User: The target is a DUF6378 domain-containing protein: MNDREKCLREACEIVNGARNQAYGNVEDNFDRIASLWSIYLDTAVTPIDVAMMMVLLKAARVSTGGVSHYDNYVDVAGYAACAYEITKEWNGESDESNRENLVRAN

The starting binder is a 72-residue minibinder: MEKVKKEMRKWTREELIEVKQDAADMVSELEEAISDSDKGNGELSEELKEHFRFQIKMNKDLLELLKEVLAE

Modelled complex:
Amino acid sequence: MNDREKCLREACEIVNGARNQAYGNVEDNFDRIASLWSIYLDTAVTPIDVAMMMVLLKAARVSTGGVSHYDNYVDVAGYAACAYEITKEWNGESDESNRENLVRAN
Amino acid sequence: MEKVKKEMRKWTREELIEVKQDAADMVSELEEAISDSDKGNGELSEELKEHFRFQIKMNKDLLELLKEVLAE
């Protein structure tokens, strides 16, 4: 197993709830955070925006922390997967054609 | 700020605790990023640090409101 595969497998363990399964769904928590940020900022913030902000924060930490911050790489992959999962849930709920058009408009 | 608390009151105590932990984690991560940059391990622009400081303030404001709602 190469190091790229090891990194992705670790991110997979995190997003599958090995660390958070007893306390709720990561995607639902991002929805709640996005609601608070939207009200605080008086502008629309989506759960995808929250996940992508965490990606950007982890990228910034990599740039300032060097090689000692391996977990930041894993976290980038994990947050990106969470963002994708949120989009998939939107597309998979009911009216798929309307949801596809809505997603493309964003 | 009362609109924020109104939203928080829709949630269970467990949900509030999870959001509070995530907000606290975000503050810690943001503060560490600024601290690492200030130590010279890499350099964040002053503009980016200002954005991080704003995010810290926002999340700290939310943490105080979460504590108030959890104490109700």
């Amino acid at each position: 197993m190469n190091d790229r595969e090891k990194c992705l497998r670790e991110a997979c363990e995190i997003v599958n709830g090995a660390r958070n399964q007893a306390y709720g769904n990561v995607e639902d928590n991002f929805d709640r955070i996005a609601s608070l940020w939207s009200i605080y900022l008086d502008t629309a913030v989506t759960p995808i925006d929250v996940a992508m902000m965490m990606v950007l924060l982890k990228a910034a930490r990599v740039s300032t922390g060097g090689v000692s911050h391996y977990d930041n790489y894993v976290d980038v992959a994990g947050y990106a997967a969470c963002a994708y999962e949120i989009t998939k849930e939107w597309n998979g709920e009911s009216d798929e054609s309307n949801r596809e058009n809505l997603v493309r408009a964003n | 700020m009362e609109k924020v608390k109104k939203e928080m009151r829709k949630w269970t105590r467990e949900e509030l605790i999870e959001v509070k932990q995530d907000a606290a984690d975000m503050v810690s991560e943001l503060e560490e990023a600024i601290s690492d940059s200030d130590k010279g391990n890499g350099e964040l622009s002053e503009e980016l640090k200002e954005h991080f400081r704003f995010q810290i303030k926002m999340n700290k404001d939310l943490l105080e409101l979460l504590k108030e709602v959890l104490a109700e």

Where does it sit?

Advisor: Its three helices cover a mostly helical target surface, running from N29 and R32 across hydrophobic L36, W37, Y40 and L57 to basic K58 and R61 and the loop at T64. All structures and outcomes here are computed predictions for that interface, not measurements.

User: What do the binder replacements D22G, D36E, G42A and F54M do?

Advisor: Predicted binding is essentially unchanged, so the start remains the running best. E36 gains a salt bridge to target R61 and a hydrogen bond to T64, perhaps offsetting G22's lost bond to target N29 and M54's thinner contact with target L41.

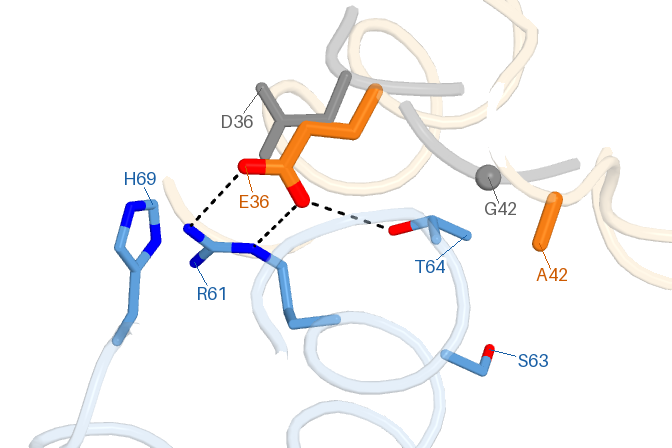
D36E and G42A near target R61, S63 and T64, with old side chains gray, new ones orange and target residues blue. In every panel, a dashed line is a polar contact in that particular model; the description keeps to bonds found in a majority of the models.

User: And E29Q, A33Y, E43H and N59Y?

Advisor: Predicted affinity falls. The tyrosines add contacts with target L57, R61 and W37, but neutral Q29 gives up salt bridges to target K58 and R61, a possible cost.

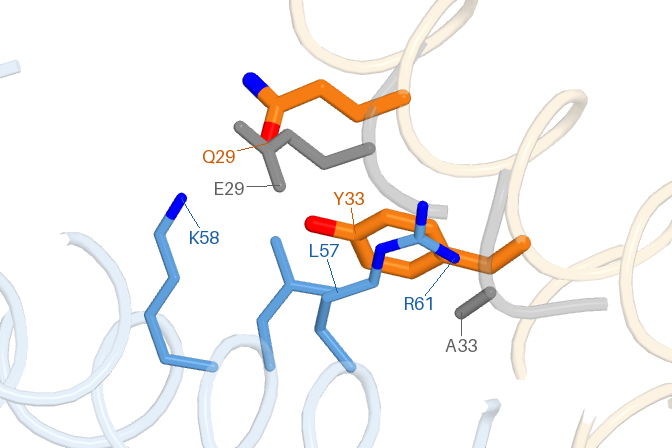
A33Y and E29Q beside target L57, K58 and R61.

User: What about W11Y, E29S, E43S and F54H?

Advisor: This mutant scores about level with the start. Y11 keeps tryptophan's contacts and hydrogen-bonds to the backbone of target R32, while H54 leaves target L41. S29 forms no salt bridges, so losing them can evidently be tolerated.

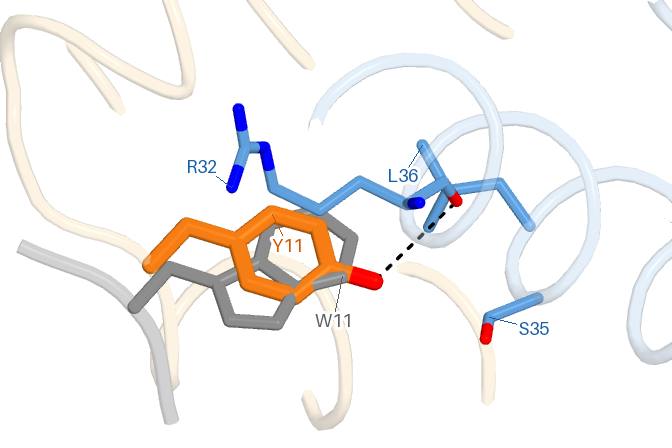
W11Y beside target R32, S35 and L36.

User: E29F, F54L, M58E and D61N?

Advisor: Predicted binding is sharply reduced. No reliable pose emerges, so contacts cannot explain it. Placing a charge where binder M58 lay against target W37, Y40 and L41 is one suspect.

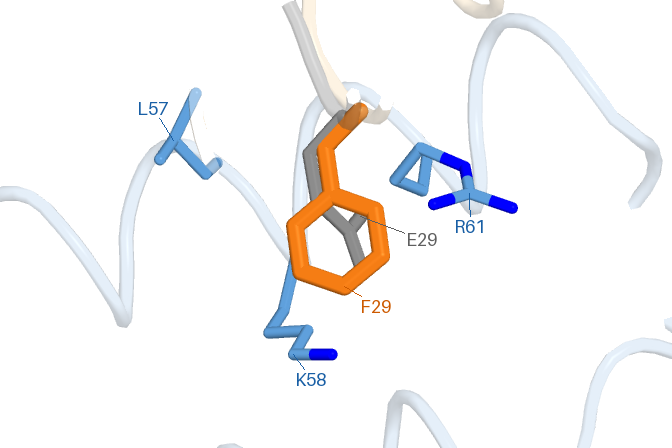
E29F with target L57, K58 and R61.

User: How about E15Q, A23H, L30E and D36N?

Advisor: Predicted affinity rises, making this the running best. H23 reaches target I33 and hydrogen-bonds to W37, where alanine made no lasting contact. N36's amide bonds to the backbone of target T64. Q15 loses a salt bridge but still touches target R32, and E30 stays against target L57. The new hydrogen bonds may help, though neither is isolated.

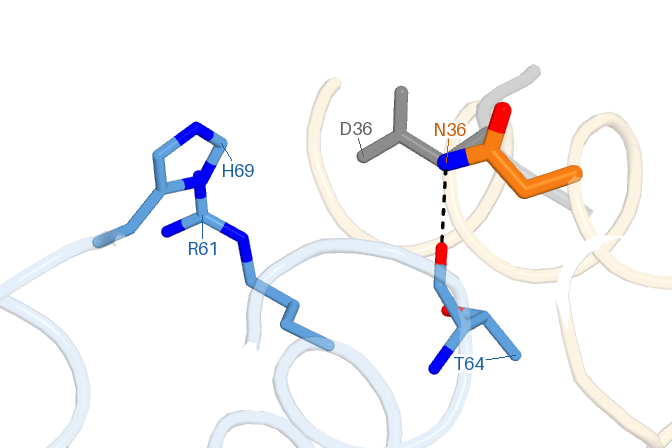
D36N near target R61, T64 and H69.

User: On that design, M8L, N41S, H51M and Q55Y?

Advisor: Predicted binding holds about steady, and the running best stays. L8 covers target L36 as methionine did. Y55 adds contact with target W37 and S41 a backbone bond to target G65, but binder E7 and L48 lose contacts.

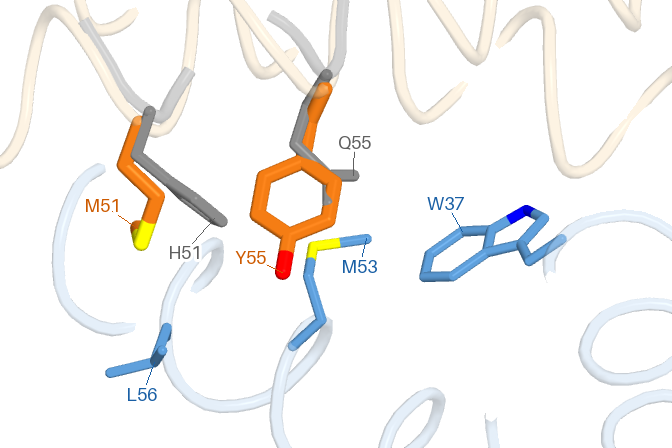
Q55Y and H51M near target W37, M53 and L56.

User: K3E, E18S, L48V and M58N?

Advisor: The mutant scores above the running best and replaces it. S18 turns simple contact with target N29 into a hydrogen bond, and binder V4 and M26 gain contact with target Y40 and I33, respectively. Yet V48 leaves target L56, and N58 keeps only Y40 of methionine's three target partners, so contacts explain the gain only partly.

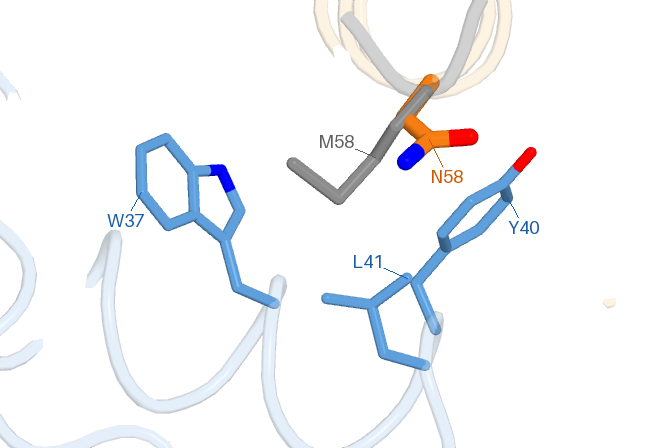
M58N beside target W37, Y40 and L41.

User: From there, S18H, A33I, N36Q and N58F?

Advisor: Predicted binding is reduced. I33 and F58 add hydrophobic contact, but H18 and Q36 lose the hydrogen bonds to target N29 and T64, and binder E32 loses its salt bridge to target R61. The larger side chains may disturb that polar fit.

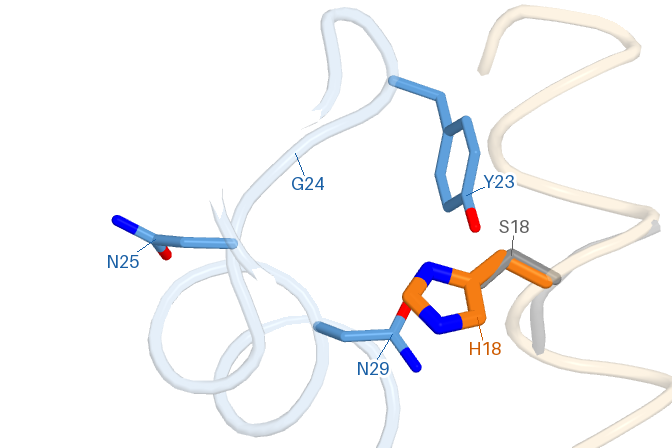
S18H near target Y23 and N29.

User: What happens with K6A, N41K, E43K and N58M?

Advisor: Predicted affinity drops. M58 regains target W37 and L41, while binder V4 and M26 lose their recent gains. The new lysines also bring positive charge toward the target's basic end, which may hurt.

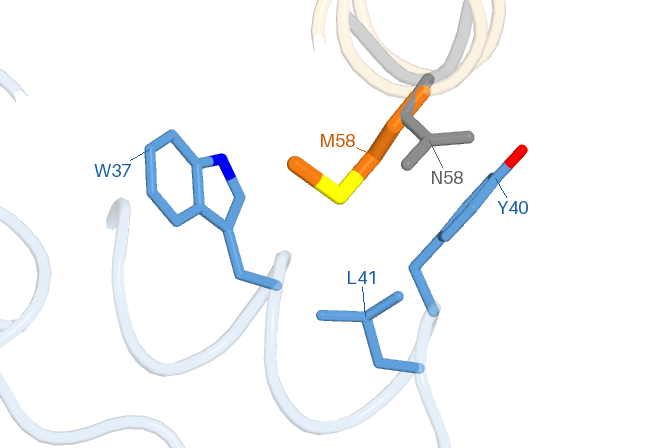
N58M beside target W37, Y40 and L41.

User: E32Y, F52M, D61N and L62I?

Advisor: This scores below the running best. Y32 trades the salt bridge to target R61 for packing, and M52 keeps target A60 but loses L57. Those are the likelier costs, since N61 and I62 both retain target Y40.

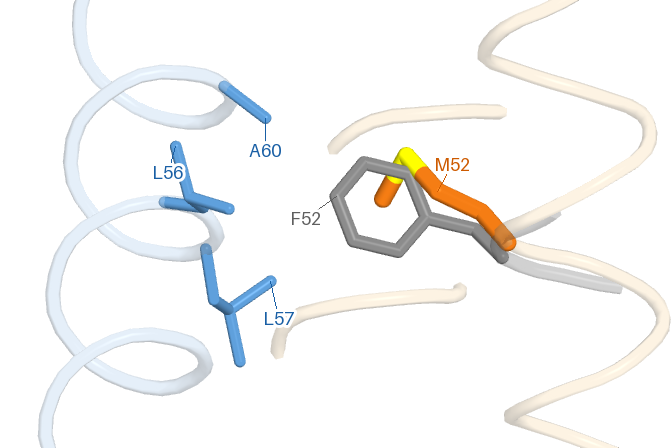
F52M near target L56, L57 and A60.

User: And K20Q, Q55L, N58M and L62I?

Advisor: Predicted binding is reduced. L55 still meets target M53, I62 shifts from target Y40 to L36, and M58 again broadens its packing. The contacts offer no clear cause.

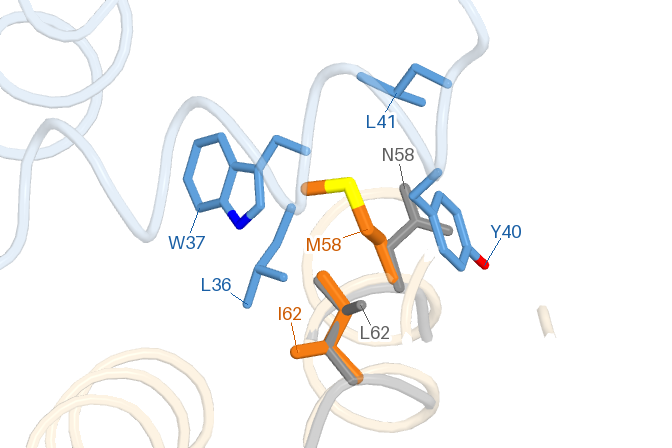
N58M and L62I with target L36, W37, Y40 and L41.

User: M1S, E7D, E29D and L44M?

Advisor: Predicted affinity falls. D29 preserves both salt bridges, but S1 loses target Y40, D7 loses target L36 despite bonding to S35, and M44 loses target A60. Thinner hydrophobic coverage is a plausible reason.

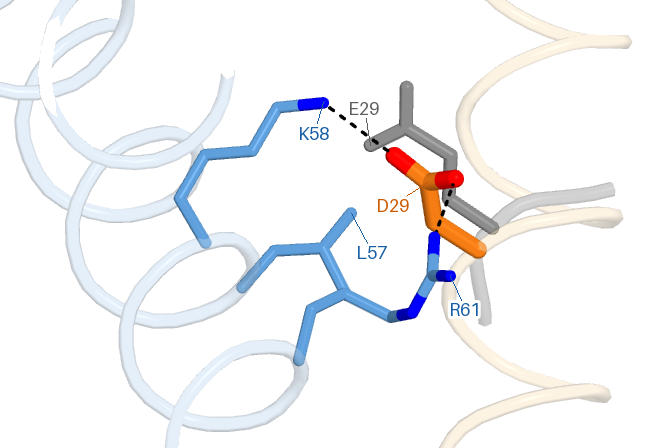
E29D beside target L57, K58 and R61.

User: What of D22Q, E30I, A33P and D61V?

Advisor: The mutant scores far below the running best. Binder D22 had been hydrogen-bonding to the backbone of target N25 and V26; Q22 keeps only the bond to target N29. V61 cannot hydrogen-bond to target Y40. Proline may also distort the second helix, where binder E29 loses target R61.

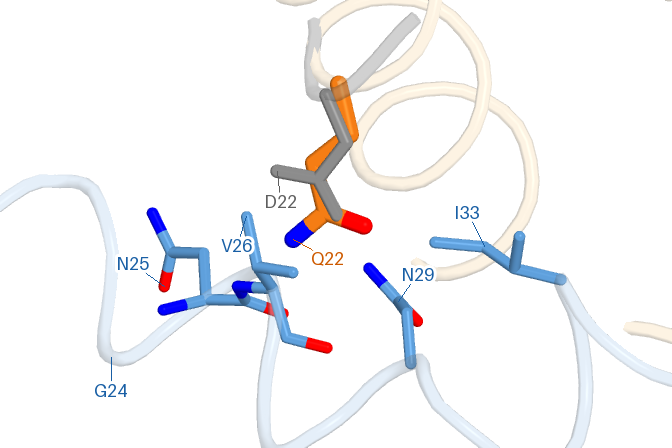
D22Q near target N25, V26, N29 and I33.

User: M1E, Q21K, S37H and D61E?

Advisor: Predicted affinity falls steeply. E1 abandons target Y40, but E61 keeps its hydrogen bond to that ring, and K21 and H37 contribute little contact. These changes hardly explain so large a drop.

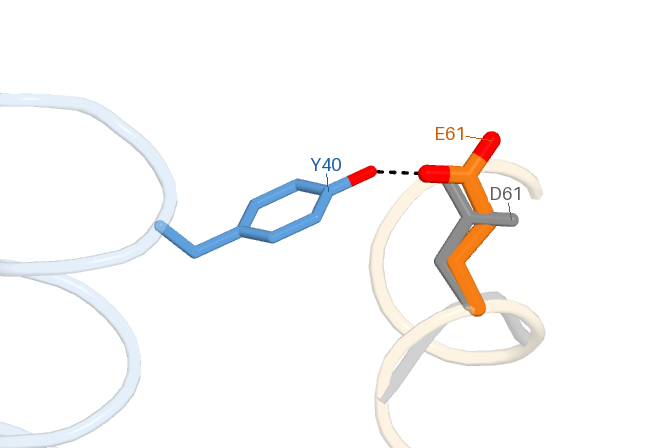
D61E beside target Y40.

User: E3R, Q15M, E29D and A33F?

Advisor: Predicted binding is reduced. R3 gains target I39 and M15 keeps target R32. F33 spreads over target L57, A60, R61 and T64, while D29 keeps its salt bridges but loses L57. The ring may crowd this patch.

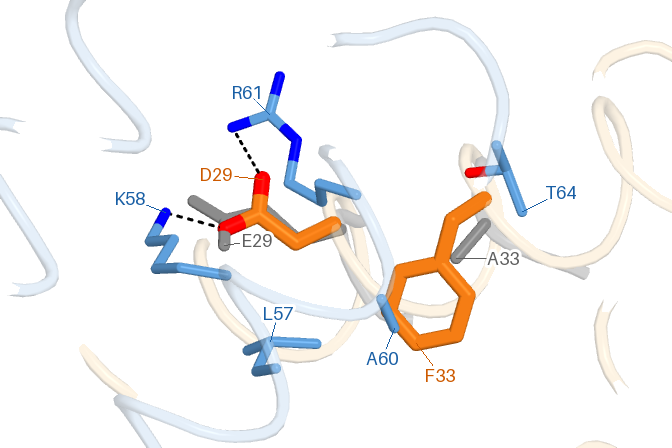
E29D and A33F near target L57, K58, A60, R61 and T64.

User: How do E32R, N41R, L44P and D61E fare?

Advisor: They score below the running best. R32 on the binder puts like charge beside target R61, probably replacing attraction with repulsion. R41 reaches target V67, but P44 loses target A60 and binder N36 loses target T64.

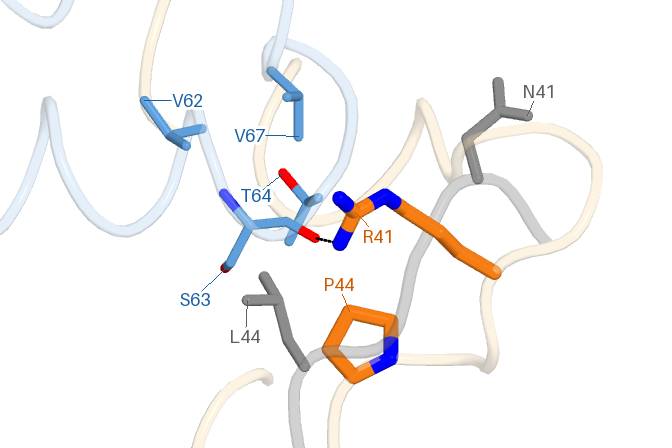
N41R and L44P near target S63, T64 and V67, with the old binder laid onto the new pose.

User: And E7Q, S18A, Q21N and D61N?

Advisor: Predicted binding barely changes, so the running best stands. Q7 keeps its packing and adds a hydrogen bond to target S35, perhaps balancing A18's lost bond to target N29. N61 bonds to target Y40 as aspartate did, suggesting that charge is dispensable there.

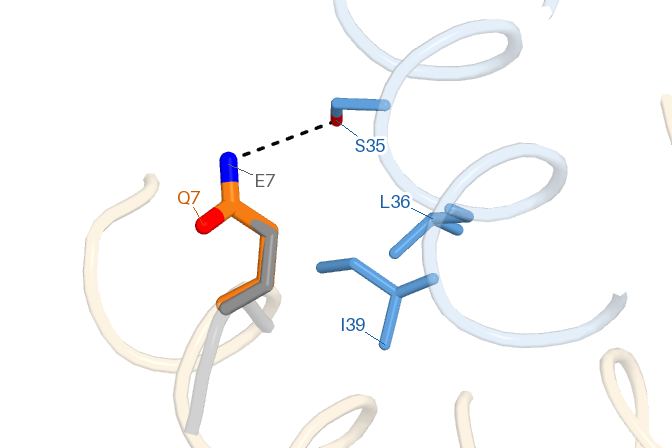
E7Q beside target S35, L36 and I39.

User: Which design is best overall?

Advisor: The one carrying K3E, E15Q, E18S, A23H, L30E, D36N, L48V and M58N. It scores far above the start, with a confidently predicted interface: MEEVKKEMRKWTREQLISVKQDHADMVSEEEEAISNSDKGNGELSEEVKEHFRFQIKNNKDLLELLKEVLAE

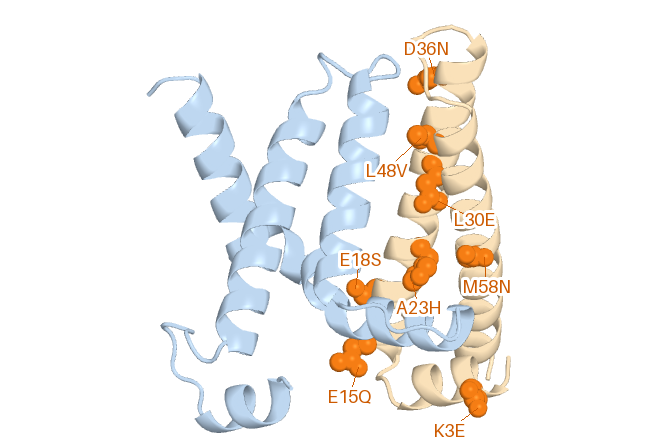
The final complex, target pale blue and binder pale orange, with side chains that differ from the start as orange spheres.

User: What does this target want from a binder?

Advisor: The predictions favor hydrophobic coverage bordered by well-fitted polar groups, though replacements came in sets, so individual credit is uncertain. Binder M1, V4, M8, W11 and L62 cover target L36, I39 and Y40. Binder M26 lies against target I33, W37 and M54, while binder L44 and F52 cover target A60, with F52 also on L57.

Hydrogen bonds run from binder S18 and D22 to target N29, from H23 to target W37, from N36 to target T64, and from D61 to target Y40. Acidic binder E29 and E32 suit the target's basic K58 and R61 patch.

The predictions argue against positive charge near target R61, proline in the second helix, and glutamate or valine at binder position 61. They also favor alanine at binder position 33 and asparagine at 58: every mutant that replaces either scores lower, despite added packing there.